Scientist: The target is a bacterial family 2 glycosyl transferase.

Target sequence: MKQTVLPNKIIIGDDSPNDETEEWIKIFKQKQTVEIEYIHNRPSLKQAANVEMLMQRVETDYLLLLHDDDYLLQNALEDLLQLMFENPEIDVAFGKQYIVDQNGVINEKGSVFLNQSYLRSSSYENKILNPLHVALNQQLPSNSFLLRTSLAKEVHYDFEVEAGDAIDFMFCLNLAKANARFRYADKFISAYRHSANSVSTNGTVAYDAYKLVEQLSIPGIDNQQLQKEFLCKKAPGAVVEALKKKNRKDALRIYFSEYHRNKILTFGGIKRGIMVLFGKSFLLL

Starting binder: PDRSPGRMTPAQAEEAIDQLGRDADKPDDRPHVDLTIVIAVPADSGNEESVTRLLALVLTIVVRR

Folding the sequences together gives this model.
């Protein structure tokens, strides 16, 4: 299916070792009218630096971030741009995502559950959102959102060293710290592939995000409550993931923190306590 | 069940590129907007399927029909 509007430009930042892609891009340039810039990073810049390089090269008022395994639904650009045109003061427009399996088949039930879990529902449509609420509830998808270019350049994407596996979360958190004006469209914008071997299965995203949020100094009782709720939610996963990183000291600290203390005497809490005591994660449990 | 970008074979990608060439002579009156799409391709995308996925993604943006 085709988009109803065209971007002014596409910029591709290719970190892969693949030499064939540039040849295909030369063919595309000759057969269509959208300007395409292709950059092959040899050596790899790594994810955060590659995205940062791309964002810094943008000269249009808006940008949209994609990864090579995503795709846009037919009206995605029009739907996101309509939000920005109707509300010229907003900085970020986003919508819902479908989940697809490895065969590209839409998981309808999983898609509904995913978006509801991230608070992407009609009750948030075209409303003024608290930026910290957006970030700490992970409302903003990691890609396929429309972003004001000047804000992207101000905030920067490259916090790789401090963000670990939570780079996308860190970027949204930094947008929120900059008081970005978010707006949600209750429409499906993109689809992405859900893999059992993803970072969420084998990574340390909960631990890395916990550490980032734990260090925040944010004024306001409502925002401090959002911070506390986030830390309570992430603490069990953060304990286990700290052990995956062989950081027993952090695992102990989080396990006995105010954010996990009331969970110690639960079945999961006792199990996590045993893991901390032996300094290991029982991943097969 | 049309061409899902993530499931396109090399032969399907070649056919889609050929179709793009056939459509190049047709008018395209879609407006261009003040927007840049940035596409990040990760380091572990070094196989033939990765090239095909990127091509399919670009096609979903530029294709005329």
């Amino acid at each position: 299916m085709k988009q109803t509007v065209l971007p002014n430009k596409i910029i591709i930042g290719d970190d892969s070792p693949n030499d064939e892609t540039e040849e295909w891009i030369k063919i595309f340039k000759q057969k269509q009218t959208v300007e395409i810039e292709y950059i092959h990073n040899r050596p790899s810049l790594k994810q955060a630096a590659n995205v940062e390089m791309l964002m810094q090269r943008v000269e249009t008022d808006y940008l949209l971030l994609l990864h090579d395994d995503d795709y846009l639904l037919q009206n995605a650009l029009e739907d996101l741009l309509q939000l920005m045109f109707e509300n010229p003061e907003i900085d970020v427009a986003f919508g819902k995502q479908y989940i697809v399996d490895q065969n590209g088949v839409i998981n309808e039930k999983g898609s509904v559950f995913l978006n509801q879990s991230y608070l992407r529902s009609s009750s948030y449509e075209n409303k003024i959102l608290n930026p910290l609420h957006v970030a700490l509830n992970q409302q903003l998808p990691s890609n396929s959102f429309l972003l004001r270019t000047s804000l992207a350049k101000e905030v920067h994407y490259d916090f790789e060293v401090e963000a670990g596996d939570a780079i996308d979360f860190m970027f949204c958190l930094n947008l929120a710290k900059a008081n970005a004006r978010f707006r949600y469209a209750d429409k499906f914008i993109s689809a992405y592939r859900h893999s059992a071997n993803s970072v969420s299965t084998n990574g340390t995203v909960a631990y890395d995000a916990y550490k980032l949020v734990e260090q925040l100094s944010i004024p306001g009782i409502d925002n401090q409550q959002l911070q506390k709720e986030f830390l309570c939610k992430k603490a069990p996963g953060a304990v286990v993931e700290a052990l995956k990183k062989k950081n027993r000291k952090d695992a102990l600290r989080i396990y006995f923190s105010e954010y996990h203390r009331n969970k110690i005497l639960t079945f999961g809490g006792i199990k996590r306590g045993i893991m901390v005591l032996f300094g290991k994660s029982f991943l097969l449990l | 069940p049309d061409r899902s970008p993530g499931r396109m074979t090399p032969a399907q990608a070649e056919e889609a590129i050929d179709q793009l060439g056939r459509d190049a002579d047709k008018p395209d009156d879609r407006p261009h907007v003040d927007l840049t799409i940035v596409i990040a391709v990760p380091a572990d995308s070094g196989n033939e399927e990765s090239v095909t996925r990127l091509l399919a993604l670009v096609l979903t943006i530029v294709v005329r029909r």

Colleague: Every verdict on binding here is computed from predicted structures, so neither structures nor outcomes are measured.

Scientist: With the starting binder as our template, what does p.Leu55Trp in its second helix do?

Colleague: Predicted binding is about the same, so the template stays. Tryptophan lies against the target's Trp24 and Phe28 just as leucine does, and its larger ring finds no new partner.

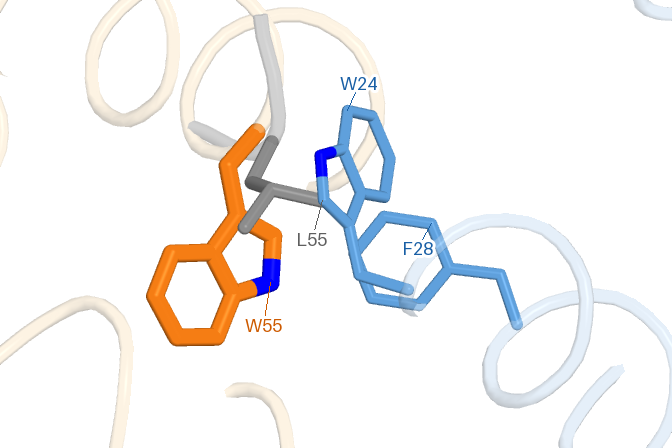
p.Leu55Trp beside target Trp24 and Phe28, with the old side chain gray, the new one orange and target residues blue. These views use one predicted model apiece and draw its polar contacts as dashes; the text goes by what most predictions agree on, which may be fewer bonds.

Scientist: And p.Val58Leu/p.Val63Ala, in that helix and the following loop?

Colleague: This is a better predicted binder and becomes the template. Leu58 keeps valine's contact with target Phe28 and also reaches Ile10 and Ile12, while Ala63 largely lets go of target Lys2. Leucine may fill a hydrophobic space more fully, though neither change is tested alone.

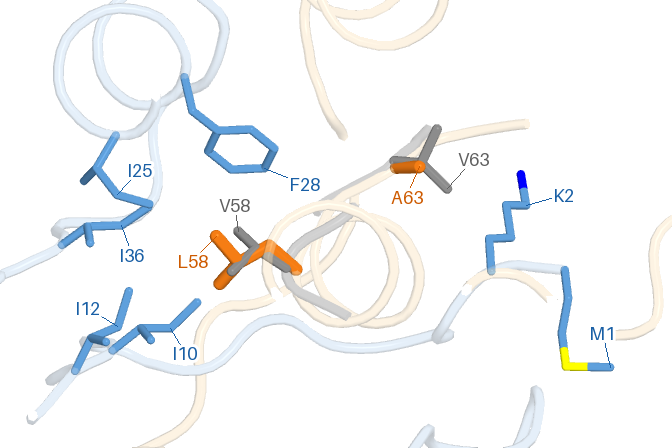
p.Val58Leu/p.Val63Ala with target Lys2, Ile10, Ile12 and Phe28.

Scientist: What about p.Val38Ile/p.Val41His, in the binder's strand?

Colleague: The model finds little difference, and neither is kept. Ile38 adds target Met55 to its neighbours Leu54 and Leu65, and His41 gains hydrogen bonds to target Thr21 and Asp68. Other binder residues lose bonds to Asp68, possibly cancelling the gain.

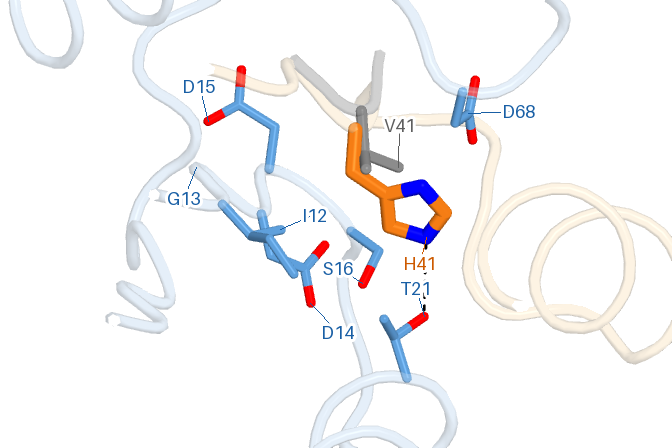
p.Val41His among target Asp14, Thr21 and Asp68.

Scientist: How does p.Arg3Trp fare, in the opening loop?

Colleague: It is expected to be a stronger binder, making it the new template. Arginine has no steady partner, whereas tryptophan rests on target Met1. Its broad ring plausibly suits that nonpolar side chain. Binder Gly6 also gains a backbone hydrogen bond to target Arg193.

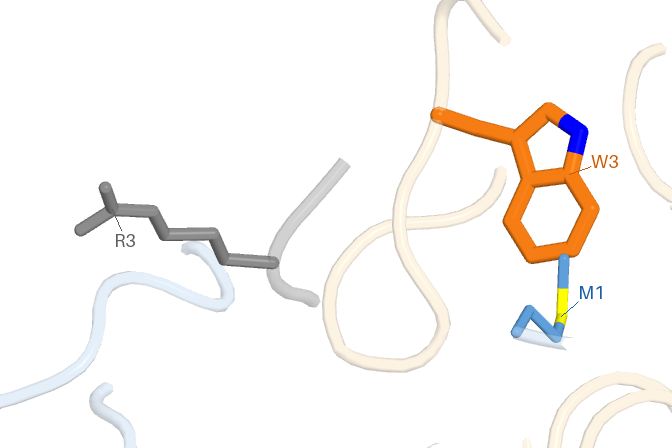
p.Arg3Trp beside target Met1, with the old binder laid onto the new pose.

Scientist: What happens with p.Val41Arg in the strand?

Colleague: The design is about as likely to bind, by the model, so valine stays. Arginine preserves the backbone pairing and adds salt bridges to target Asp14 and Asp68, plus hydrogen bonds to Ser16 and Thr21. The cost of stripping water from these charges may offset their attraction.

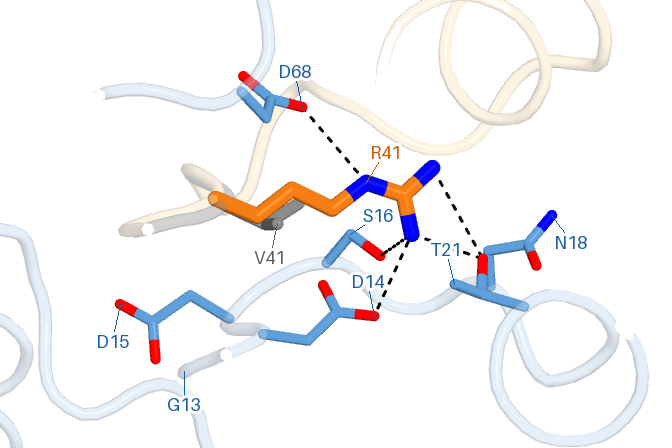
p.Val41Arg among target Asp14, Ser16, Thr21 and Asp68.

Scientist: And p.Asp18Asn/p.Ala43Gln, in the first helix and the loop after the strand?

Colleague: Expected binding holds level, and the template is unchanged. Either residue at position 18 only grazes target Lys31. Gln43 trades alanine's contact with target Asp15 for one with Ser44.

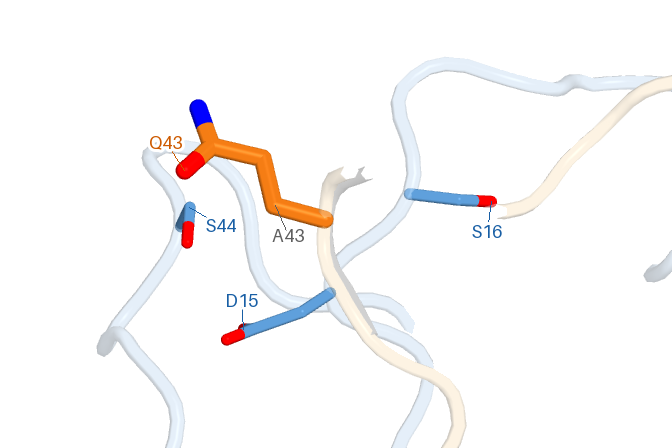
p.Ala43Gln near target Asp15, Ser16 and Ser44.

Scientist: In that same loop, what about p.Ser45Asn?

Colleague: It is a comparable predicted binder and is not carried forward. Both small polar side chains hydrogen-bond to target Asp68 while the backbone bonds to Ser16, so they seem interchangeable.

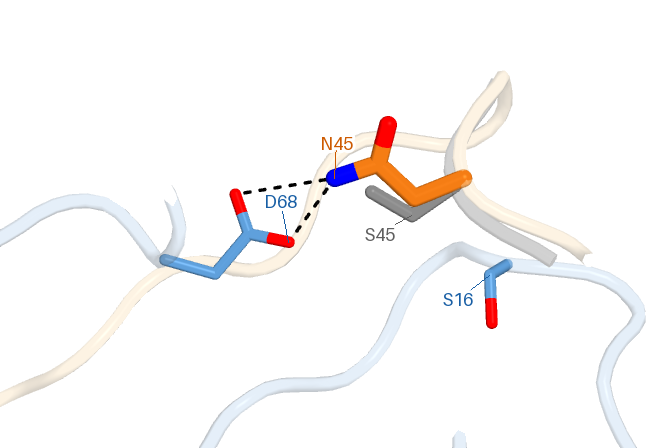
p.Ser45Asn with target Ser16 and Asp68.

Scientist: What does p.Ser4Asp do in the opening loop?

Colleague: By the model, this design is more likely to bind, and it becomes the template. Serine only brushes target Gly104 and aspartate only brushes Tyr71, so direct contacts don't explain it. Neighbouring binder Pro5 gains a backbone hydrogen bond to target Arg193, which may reflect a better-seated loop.

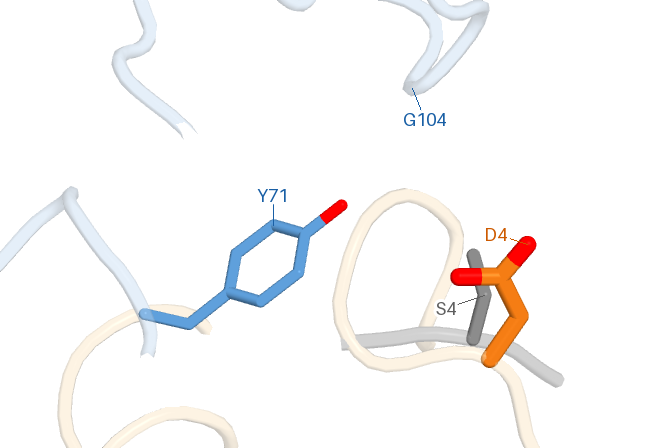
p.Ser4Asp near target Tyr71 and Gly104.

Scientist: And p.Leu59Arg, in the second helix?

Colleague: That is a far poorer predicted binder, so leucine stays. Leucine sits against target Phe28, which arginine scarcely reaches, and binder Pro5 loses its hold on target Met1 and Arg193. A charged side chain probably covers this aromatic surface poorly.

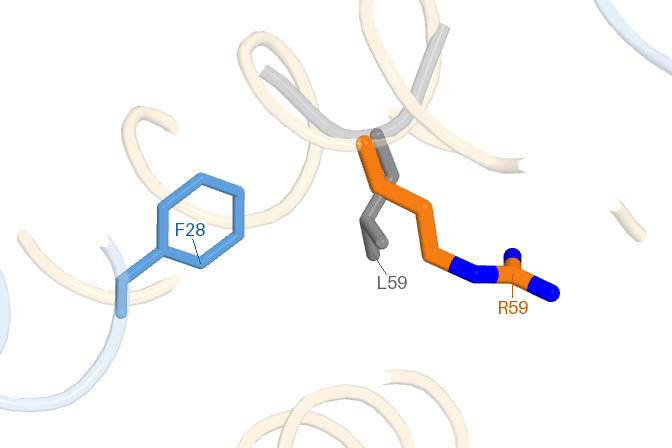
p.Leu59Arg beside target Phe28.

Scientist: How about p.Ile37Val/p.Leu54Arg, in the strand and second helix?

Colleague: A much weaker binder is expected, and both are dropped. The shorter Val37 keeps its backbone pairing but loses target Leu64 and Leu77. Arg54 adds a salt bridge to target Asp68, which leucine simply touches, yet the pose shifts and the opening loop loses hydrogen bonds to target Arg193. Either change could be responsible.

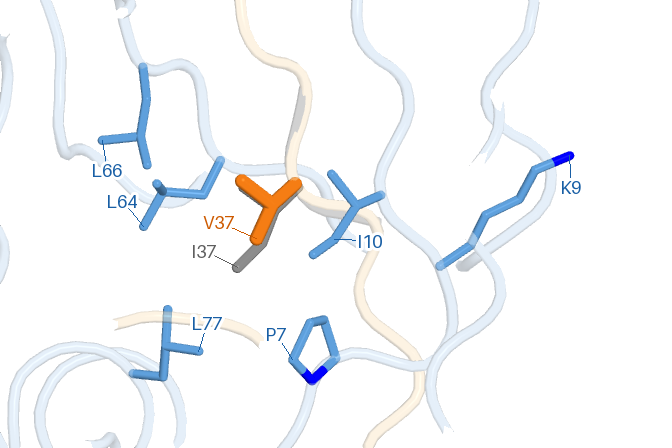
p.Ile37Val among target Pro7, Leu64, Leu66 and Leu77.

Scientist: What comes of p.Pro5Tyr/p.Ser50Val, in the opening loop and second helix?

Colleague: The model makes it less likely to bind, so the template stands. Tyr5 retains the backbone bond to target Arg193 but loses proline's contacts with Met1 and Tyr71. Position 50 hardly meets the target either way. Proline's compact, rigid ring may matter, though the pair leaves that uncertain.

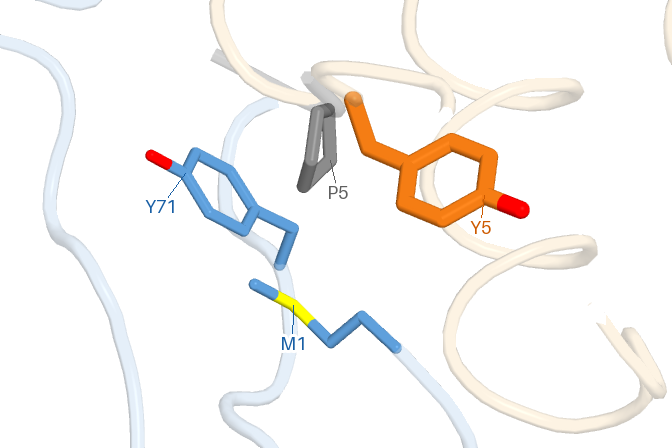
p.Pro5Tyr with target Met1 and Tyr71.

Scientist: And p.Ile37Val/p.Leu58Tyr?

Colleague: This design is a poorer predicted binder and is set aside. In the strand, Val37 again loses target Leu77. In the helix, Tyr58 keeps target Ile10 and Phe28 but exchanges Ile12 for Ile36, while binder Leu20 leaves target Phe28 and Lys31. A gap beside valine, crowding by tyrosine, or both could explain it.

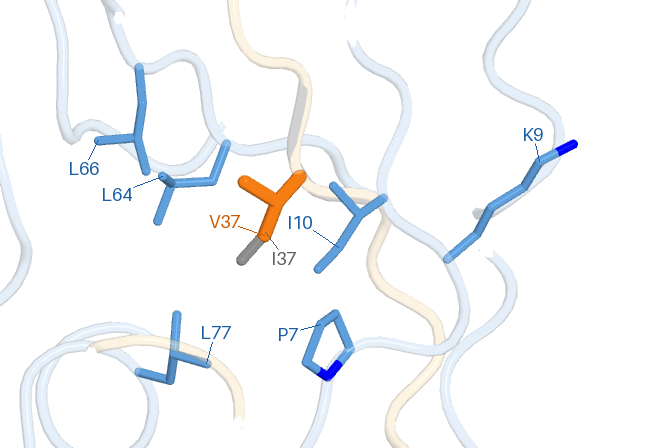
p.Ile37Val with target Pro7, Leu64, Leu66 and Leu77.

Scientist: What about p.Leu20Ala/p.Val38Phe, in the first helix and strand?

Colleague: It is expected to be a weaker binder, so neither is kept. Ala20 retains target Lys31 but loses Phe28 and Gln32, and its helix loses contact with target Trp24. Phe38 reaches beyond valine's partners to target residues including Ile11, Met55 and Leu63. Those additions might mean crowding, or simply fail to repay the helix's losses.

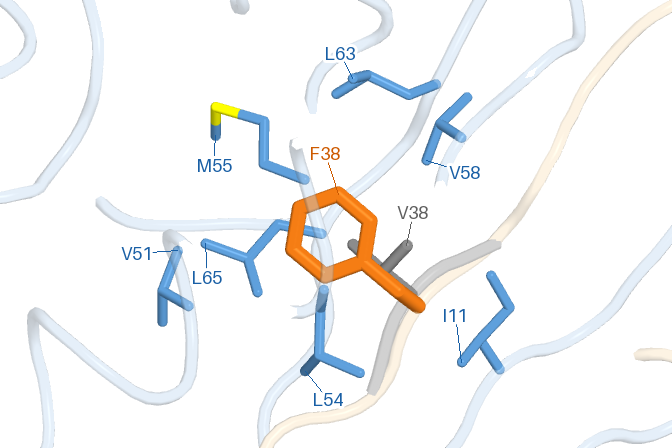
p.Val38Phe among target Ile11, Leu54, Met55, Leu63 and Leu65.

Scientist: How does p.Leu59Gln fare in the second helix?

Colleague: It is far less likely to bind, by the model, and leucine remains. Like arginine, glutamine gives up most of the contact with target Phe28, and opening-loop contacts are lost too. Since glutamine is neutral, lost hydrophobic packing fits both results better than charge alone.

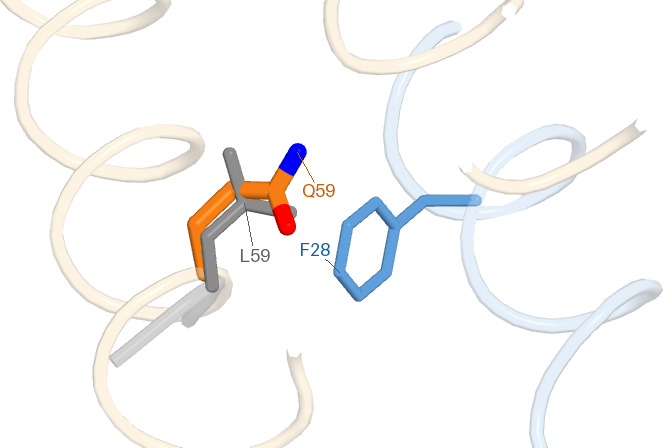
p.Leu59Gln beside target Phe28.

Scientist: And p.Glu14Val, in the first helix?

Colleague: The prediction hardly moves, so glutamate stays. Both residues lean on target Trp24, suggesting that this contact doesn't depend on charge.

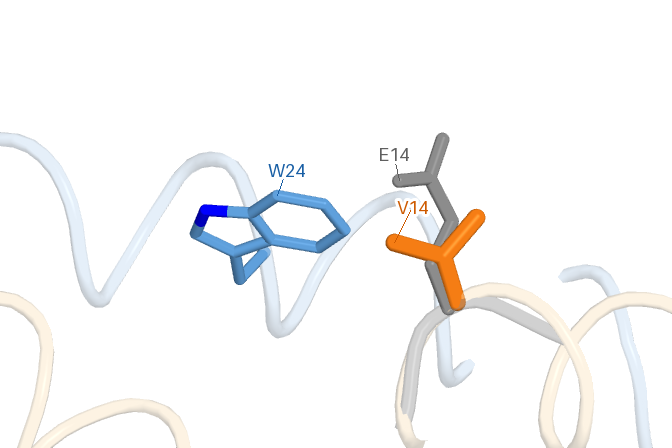
p.Glu14Val beside target Trp24.

Scientist: What does p.Leu35Val do in the strand?

Colleague: Similar binding is expected, leaving the template as it is. Valine keeps the backbone bond to target Asn8 and contacts with Tyr62, Leu63 and Leu146, while swapping Pro7 and Leu64 for Leu81. This hydrophobic pocket apparently accepts either size.

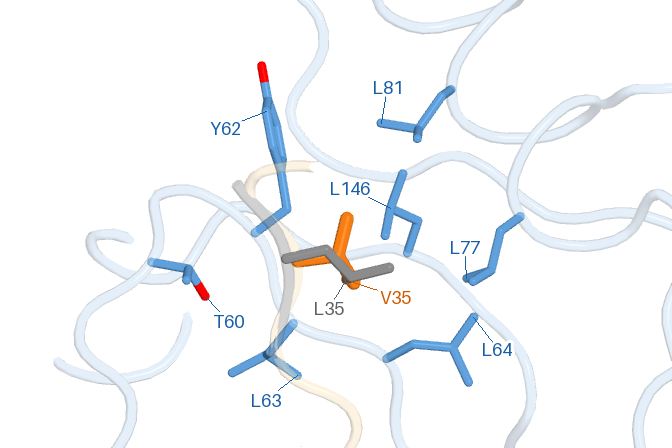
p.Leu35Val among target Tyr62, Leu63, Leu64, Leu81 and Leu146.

Scientist: And p.Arg7Asn, in the opening loop?

Colleague: It is an equivalent predicted binder and is not adopted. Arginine touches target Gly104, whereas asparagine only skims Asn103 and Gly104, so that contact probably contributes little.

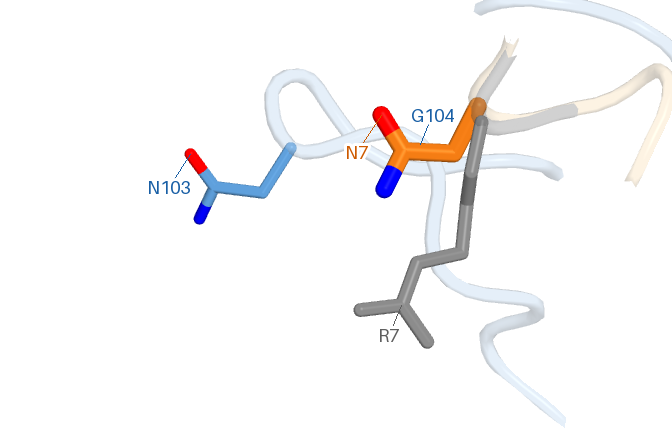
p.Arg7Asn near target Asn103 and Gly104.

Scientist: Which design comes out best overall?

Colleague: The template carrying p.Arg3Trp/p.Ser4Asp/p.Val58Leu/p.Val63Ala, a far better predicted binder than the start, with a confidently modelled interface.

Its sequence: PDWDPGRMTPAQAEEAIDQLGRDADKPDDRPHVDLTIVIAVPADSGNEESVTRLLALLLTIVARR

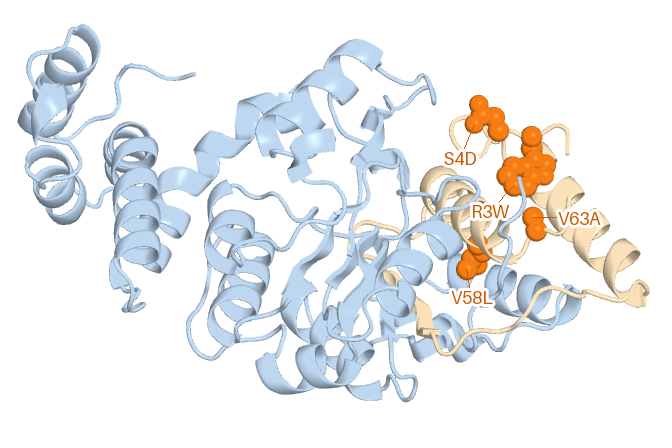
The final complex, with the target pale blue, the binder pale orange and side chains that differ from the start as orange spheres.

Scientist: So what does this target want from a binder?

Colleague: The predictions favor a strand at binder positions 35 to 41 whose backbone pairs with target strands on both sides and whose side chains are mostly hydrophobic. Leucine or valine serves at 35. Isoleucine looks safer than valine at 37, although valine appears there only in paired changes.

In the binder's helices, they favor nonpolar cover for target Phe28. The evidence is clearest for Leu59, where arginine and glutamine should be avoided. Paired changes also support Leu20 and Leu58, the latter reaching target Ile10 and Ile12. In the binder's opening loop, they favor Trp3 against target Met1, along with Asp4 and probably Pro5.

Extra polar bonds around target Asp68 bring no predicted gain, and designs with aromatic rings at binder positions 5, 38 or 58 fare worse, though each carries another change. Overall, the predictions favor preserving a close hydrophobic fit over simply adding contacts.